# Designing a minibinder against a DUF1905 domain-containing protein

The site on this target, a DUF1905 domain-containing protein from Bacteroidota, posed a problem of mixed chemistry. Its loops, strands and helices set charged and hydroxyl-bearing side chains among nonpolar ones, so a binder had to cover greasy surface without stranding polar groups away from water. All structures and binding effects described here were predicted by computation, and none was measured in a laboratory.

Target sequence: MENQQLIFKTELLLAGKTATGVEVPAEVVNKLGNTKNPLVKVTINGYTYPSSISVRNGIFMIPVSAEVRENAGIKSGEMIEVGVILDNQPRVIEVPTDFRDALDKSPDAKQHFAILSNSNKKYFIASIEQAKTPEARNRRIEKAIVDLEQKKKL

Starting binder, 65 residues long: SREERIAILHDMIWDYNIMISEVEEEIIQYKKRGELSEEISDRLLRMKATLEDMRDKVRELLNAQ

Folding the sequences together gives this model.
């Protein structure tokens, strides 16, 4: 038996000032065959991202973040094809190699990083990855190590 | 009731996802304008991480229902 991607077409709806989302047909949710807030992998225009299905006013919804819109090349009001499949695997935080190497050289920073929530780990990684030059990236890695050694709260 | 709690938790998760998306939009816009200073980036990334933590805690409560 298969855990196959389910595909449906829908409009990308404005859900806030700039935030967007899509309505998921009830029959699609039923075919997924899980809880009311299942974790899913969503694919739009070949771009796949982790998400979940929420219920809002009796309607099943998937948020489509600004980052997703940019990577998939979509905007509110467009009709889009959405692929969805259950995501039963652990959500793993991927640490860039240079940051991992720096953590390995500082036992205190490494220990503190390891006990952080996934969102707090992603904060450090996103800060490093926003750097546009190798010099800026290295400075952000050094700052992250110092902050972690000092156990600064976010 | 249990049904009311579940509905509230679903609404909270959605609202947090909306707020996260709005923060992401601000980061993108500051970056495109060349105005994403280290200070602004740090503030917005911390806000995003906090919202994600809150959403994930609500999801845990929902799964416990």
């Amino acid at each position: 038996m298969e855990n196959q991607q389910l595909i449906f077409k829908t409009e990308l709806l404005l859900a806030g000032k700039t935030a967007t989302g899509v309505e998921v047909p009830a029959e699609v949710v039923n075919k997924l065959g899980n809880t009311k807030n299942p974790l899913v992998k969503v694919t739009i225009n070949g771009y796949t991202y982790p998400s979940s299905i929420s219920v809002r006013n009796g309607i099943f919804m998937i948020p489509v973040s600004a980052e997703v819109r940019e990577n998939a090349g979509i905007k509110s009001g467009e009709m889009i094809e959405v692929g969805v499949i259950l995501d039963n695997q652990p959500r793993v935080i991927e640490v860039p190699t240079d940051f991992r190497d720096a953590l390995d050289k500082s036992p205190d920073a490494k220990q503190h990083f390891a006990i952080l929530s996934n969102s707090n780990k992603k904060y450090f990684i996103a800060s490093i990855e926003q750097a546009k030059t190798p010099e800026a990236r290295n400075r952000r890695i050094e700052k992250a190590i110092v902050d972690l050694e000092q156990k600064k709260k976010l | 009731s249990r049904e009311e709690r579940i509905a509230i938790l679903h609404d909270m998760i959605w609202d947090y996802n909306i707020m996260i998306s709005e923060v992401e939009e601000e980061i993108i816009q500051y970056k495109k304008r060349g105005e994403l200073s280290e200070e602004i980036s740090d503030r917005l990334l911390r806000m995003k991480a906090t919202l994600e933590d809150m959403r994930d805690k609500v999801r845990e409560l929902l799964n416990a229902q």

1. I28M/D42E changed one residue on each of the binder's two helices. Ile28, on the first, rested against target Ala66, and Asp42, on the second, hydrogen-bonded to target Tyr123. The mutant ranked lower than the starting design and was set aside. Met28 reached target Glu70 as well as Ala66, while Glu42 left Tyr123 for a salt bridge with target Lys143. Giving up the tyrosine bond may have been the cost, though neither edit was tested alone.

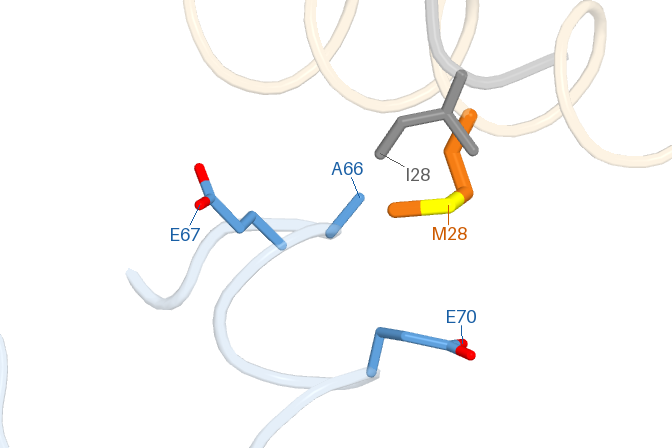
I28M beside target Ala66, Glu67 and Glu70, with the old side chain gray, the new one orange and target residues blue. In every panel, a dashed line is a polar contact in that particular model; the text goes by what most predictions agree on, which may be fewer bonds.

2. N17Q/E25P altered the first helix, where Asn17 touched target Pro63, and Glu25 lay against target Thr18 and Ala66 while pairing with Arg69. This was a far poorer predicted binder. Gln17 still met Pro63, but Pro25 retained only Ala66. Proline removed the salt bridge and, lacking a backbone NH, probably strained the helix too.

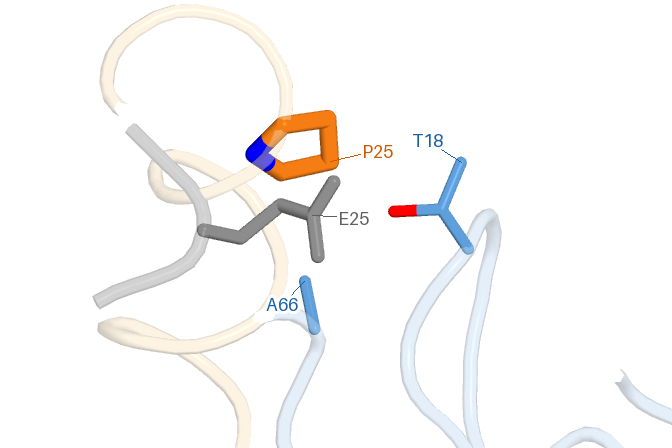
E25P near target Thr18 and Ala66, with the old binder laid onto the new pose.

3. L45K/E52G replaced two residues of the second helix: Leu45, nestled against target Tyr123, Ala126 and Ser127, and Glu52, paired with target Lys122. The mutant ranked far worse. Lys45 exchanged the leucine's packing for a hydrogen bond to target Gln130, and Gly52 merely grazed target Ser119. Lost nonpolar contact, a lost salt bridge and glycine's flexibility could all have contributed.

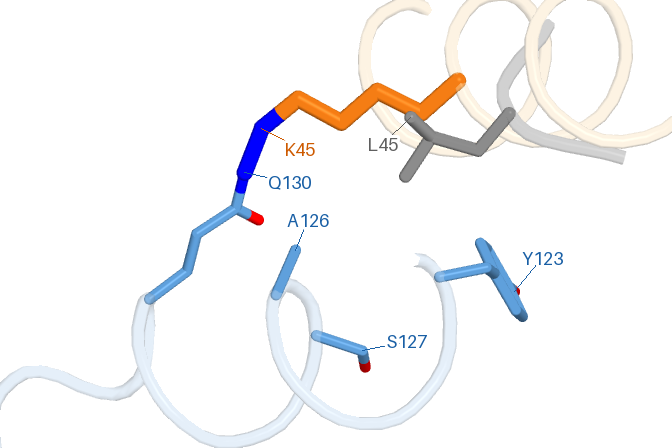
L45K with target Tyr123, Ala126, Ser127 and Gln130.

4. H10Q/N17D returned to the first helix. His10 lay against target Ser54 and Val55, bonding to the latter's backbone, and Asn17 touched target Pro63. The mutant ranked higher and became the best design so far. Gln10 stayed against Val55 but now hydrogen-bonded to the backbone of target Thr35 and Lys36, while Asp17 remained on Pro63. Binder Ile13 also gained contact with target Asn37. Glutamine's flexible amide plausibly suited this loop, although its share cannot be separated from that of Asp17.

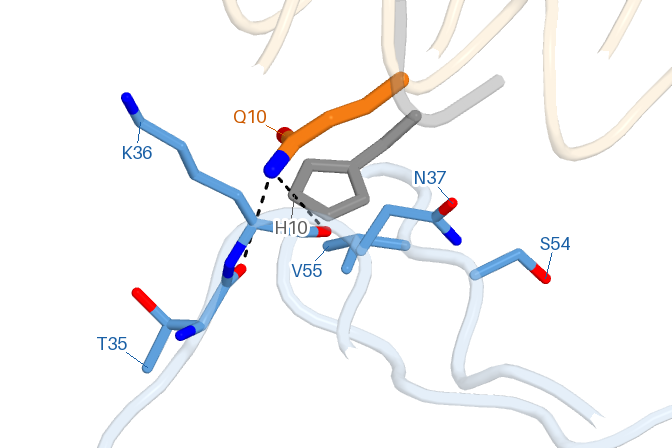
H10Q among target Thr35, Lys36, Asn37, Ser54 and Val55.

5. E22M/E25D changed two glutamates on the first helix. Glu22 hydrogen-bonded to the backbone of target Lys17, Thr18 and Ala19 and to the Thr18 side chain, while Glu25 touched Thr18 and paired with target Arg69. The mutant was predicted to bind worse than the best design so far. Met22 only brushed Thr18, and the shorter Asp25 met target Ala66 with no salt bridge. A carboxylate can accept hydrogen bonds from successive backbone NH groups, a role methionine presumably could not fill.

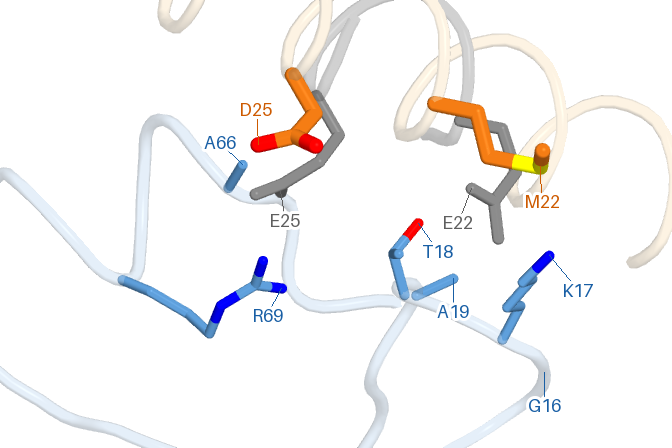
E22M/E25D with target Gly16 through Ala19, Ala66 and Arg69.

6. I28M/E38D edited Ile28, which sat on target Ala66, and Glu38, on the second helix, which formed salt bridges with target Arg139 and Arg140. The result was a better predicted binder, and both edits were carried forward. Met28 spread across target Ala66 and Glu67, and Asp38 kept the bridge to Arg140. The longer methionine may have helped, but I28M had also appeared in the lower-ranked first mutant, so its partner edit or the background evidently mattered.

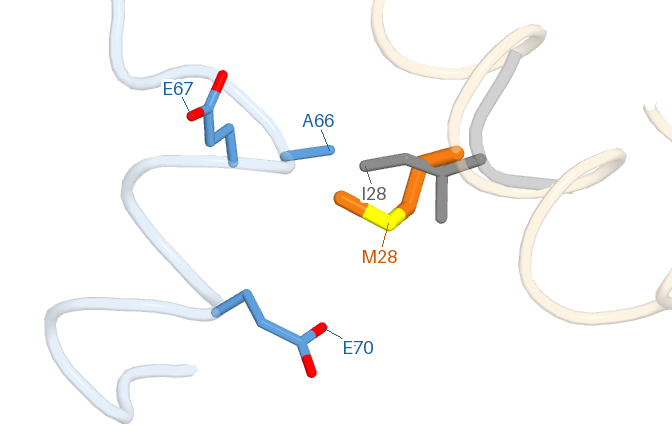
I28M next to target Ala66, Glu67 and Glu70.

7. E22Y/Q65W put aromatic rings in place of Glu22, bonded to the target loop from Lys17 to Ala19, and the terminal Gln65, which scarcely reached target Lys36. It ranked far lower. Tyr22 touched Ala19 but kept a hydrogen bond only to the Lys17 backbone, and Trp65 found no lasting partner. A hydroxyl on a bulky ring was probably a poor substitute for the carboxylate.

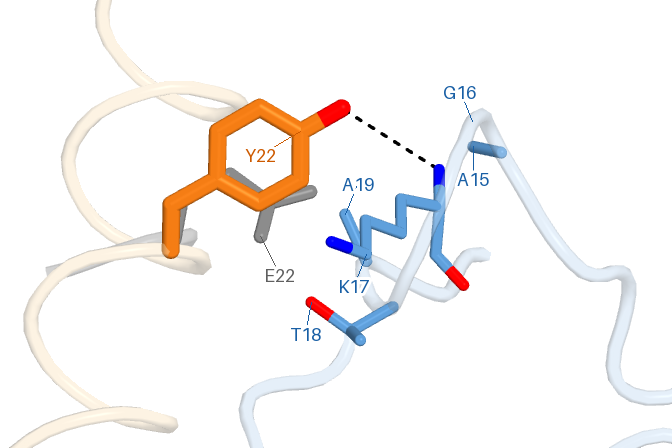
E22Y beside target residues Ala15 through Ala19.

8. D17E/I18L made conservative changes to first-helix neighbors: Asp17, against target Pro63, and Ile18, against target Ala15 and Met61. The ranking hardly moved, and neither edit was kept. Glu17 hydrogen-bonded to target Ser52, whereas Leu18 only skimmed target Ala15 and Gly16. The new bond may have offset looser packing, or both positions may simply have been tolerant.

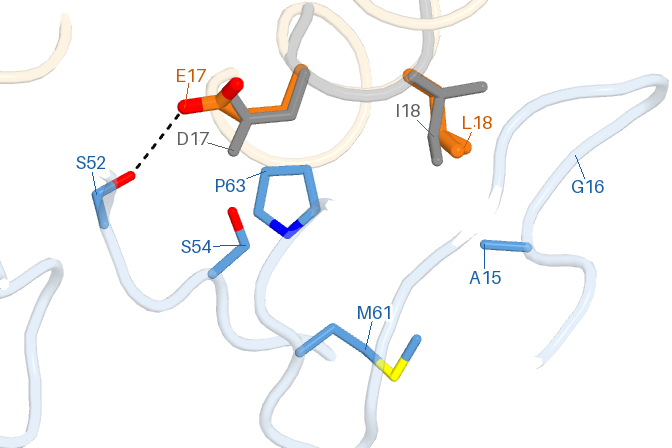
D17E/I18L with target Ala15, Gly16, Ser52, Ser54, Met61 and Pro63.

9. E22I/L62K exchanged the loop-bonding Glu22 and Leu62, which lay late in the second helix against target Lys36 and Asn37. The mutant was predicted to bind far worse. Ile22 made only glancing contact with target Thr18, as did Lys62 with target Thr35, Asn37 and Pro38. Binder Gln10 also lost its bonds to the target backbone. Since isoleucine's side chain cannot hydrogen-bond, the likely explanation was a loosened hold on both target loops at once.

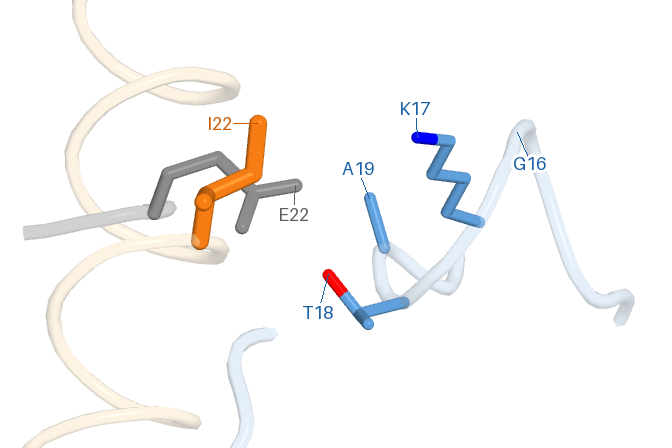
E22I with target Gly16, Lys17, Thr18 and Ala19.

10. D53N/R59N removed two charges from the second helix. Asp53 hydrogen-bonded to target Ser117 and Ser119, while Arg59 bonded to target Asn37 and Ser52 and leaned on Leu39. The mutant ranked about the same and was not adopted. Asn53 bonded to target Ser117 and Asn120, but Asn59 made no steady contact. Binder Gln10 and Arg55 took over Asn37 and Ser52 respectively, which may have compensated.

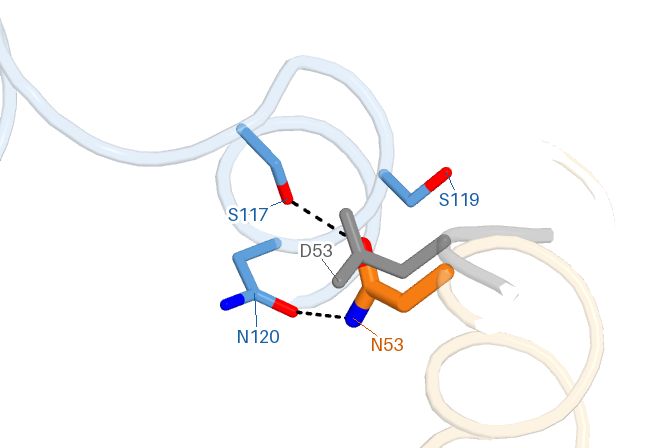
D53N near target Ser117, Ser119 and Asn120.

11. I18F/E24L enlarged Ile18, which touched target Ala15 and Met61, and removed the charge of Glu24, at the fringe of target Ser65 and Ala66. Predicted binding was essentially unchanged, so the best design so far stood. Phe18 settled on target Gly16, and Leu24 hardly met Ser65. The added nonpolar surface apparently found little to bury itself against.

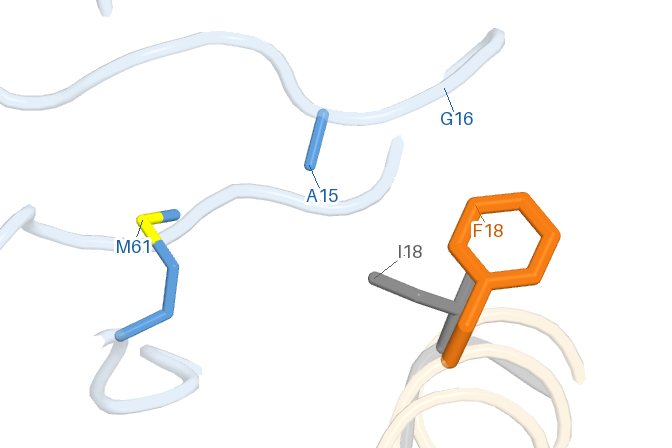
I18F with target Ala15, Gly16 and Met61.

12. S41T/R46K made like-for-like swaps on the second helix. Ser41 hydrogen-bonded to target Gln130, and Arg46 bonded to and lay against target Tyr123, near the positive charge of target Lys143. The mutant ranked roughly level and was left behind. Both hydrogen bonds disappeared, but Lys46 rested on Tyr123 and target Leu154. Those bonds may have been worth little, or reduced repulsion may have balanced their loss.

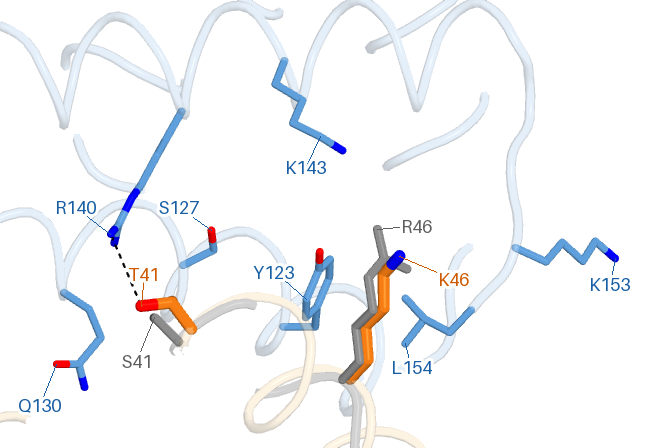
S41T/R46K with target Tyr123, Ser127, Gln130, Arg140, Lys143, Lys153 and Leu154.

13. L36S/E52R changed Leu36, a residue of the binder's connecting loop that just reached target Gln130, and Glu52, the partner of target Lys122. This mutant ranked worse. Ser36 had no stable contact, and Arg52 placed a positive charge beside Lys122. The salt bridge from binder Lys32 to target Glu70 also vanished. Turning attraction into repulsion was a plausible cause, though the smaller loop residue may have contributed.

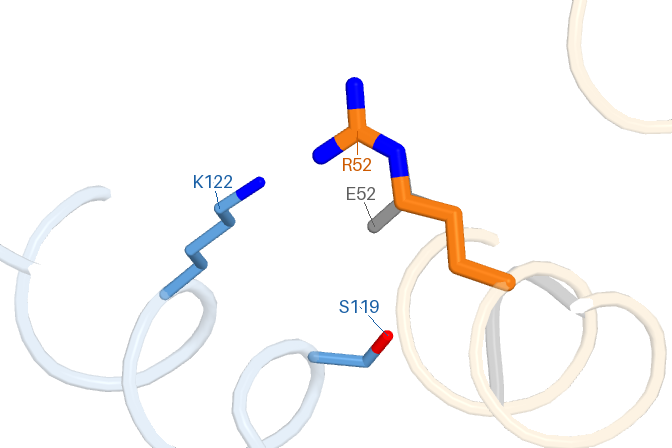
E52R beside target Ser119 and Lys122.

14. W14F/I18M altered the first helix's nonpolar patch. Trp14 covered target Ser54, Val55, Arg56, Ile59 and Met61, and Ile18 met target Ala15 and Met61. The mutant was neither a better nor a poorer predicted binder and was not retained. Phe14 kept all the tryptophan's partners except Ile59, and Met18 kept Ala15. A smaller aromatic ring seemed sufficient for this strand surface.

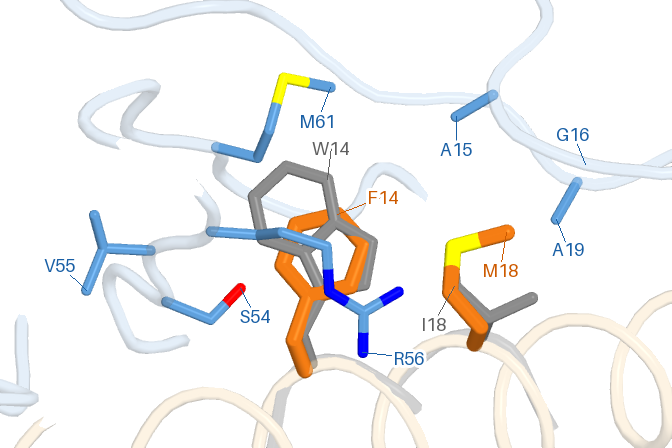
W14F/I18M with target Ala15, Gly16, Ala19, Ser54, Val55, Arg56 and Met61.

15. E22D/E24T shortened Glu22, with its bonds to target Lys17, Thr18 and Ala19, and replaced Glu24, which grazed target Ser65 and Ala66. The mutant ranked far lower. Asp22 still bonded to the Thr18 side chain and Ala19 backbone but missed the backbone of Lys17 and Thr18. Thr24 touched target Glu67, and binder Trp14 changed some of its partners. With the charge at position 22 preserved, the result suggested that reach mattered too, although E24T was not excluded as a cause.

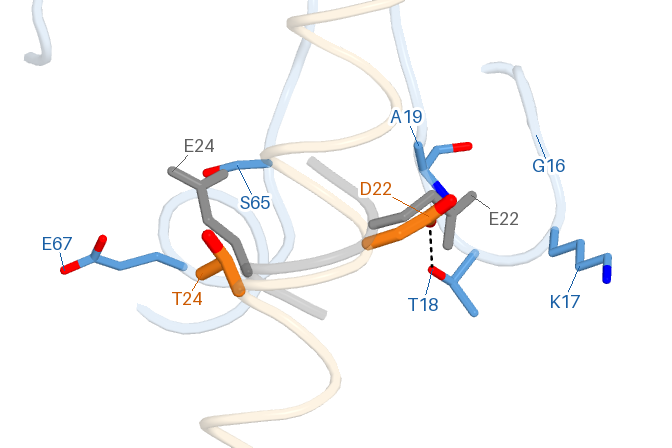
E22D/E24T with target Gly16 through Ala19, Ser65 and Glu67.

16. S21G/L36F changed Ser21, on the first helix, which lightly touched target Ala19 and Pro63, and the loop residue Leu36, at the edge of target Gln130. The mutant was predicted to bind better, and both edits were kept. Gly21 still brushed Ala19, while Phe36 now lay against Gln130. The broader ring may have supplied useful packing, and glycine may have eased the helix's fit, but neither effect was isolated.

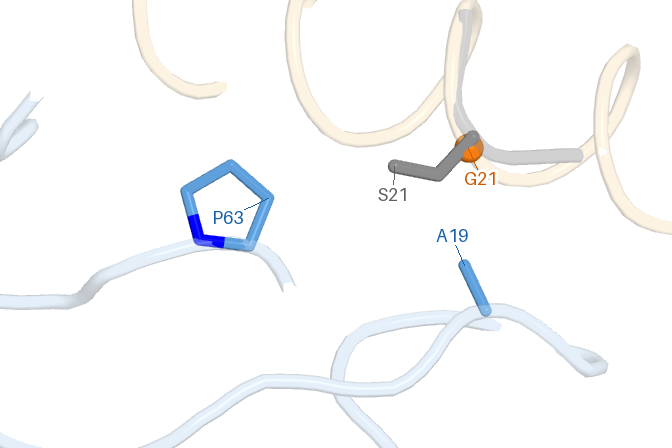
S21G near target Ala19 and Pro63.

This last mutant was the best design overall. It carried H10Q/N17D/S21G/I28M/L36F/E38D, ranked far higher than the start and had a confidently predicted interface.

Final sequence: SREERIAILQDMIWDYDIMIGEVEEEIMQYKKRGEFSDEISDRLLRMKATLEDMRDKVRELLNAQ

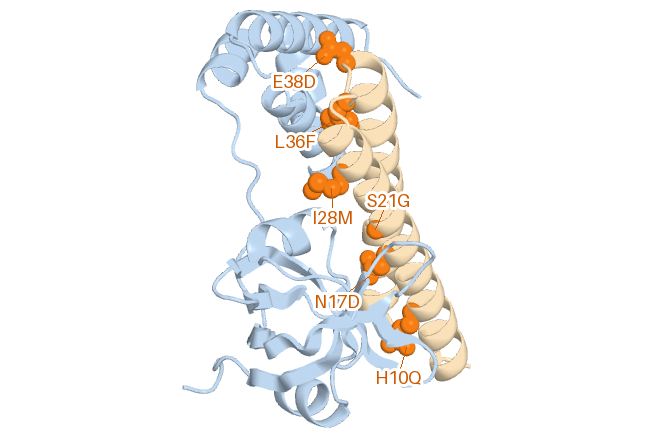
The whole final complex, with the target pale blue, the binder pale orange and side chains that differ from the start as orange spheres.

Above all, the predictions favored glutamate at binder position 22, where it could reach the backbone of target Lys17, Thr18 and Ala19. Every mutant that replaced it ranked lower, even with aspartate, although each carried a second edit. Along the same helix they favored Glu25 opposite target Arg69 and an aromatic ring at position 14, with binder Asp11 and Asp15, never varied, paired with target Arg56. On the second helix they favored nonpolar Leu45 against target Tyr123, Ala126 and Ser127.

The gains came in pairs: an amide at position 10 bonding to target backbone, together with Asp17; methionine at 28 over target Ala66 and Glu67, together with Asp38; and phenylalanine at 36 against target Gln130, together with Gly21. Binder positions 18, 41, 46, 53 and 59 tolerated the substitutions tried.

With the same caution about paired edits, the predictions favored avoiding proline or a shortened acid at binder position 25, lysine in place of the leucines at 45 and 62, and glycine or a positive charge at 52, near target Lys122.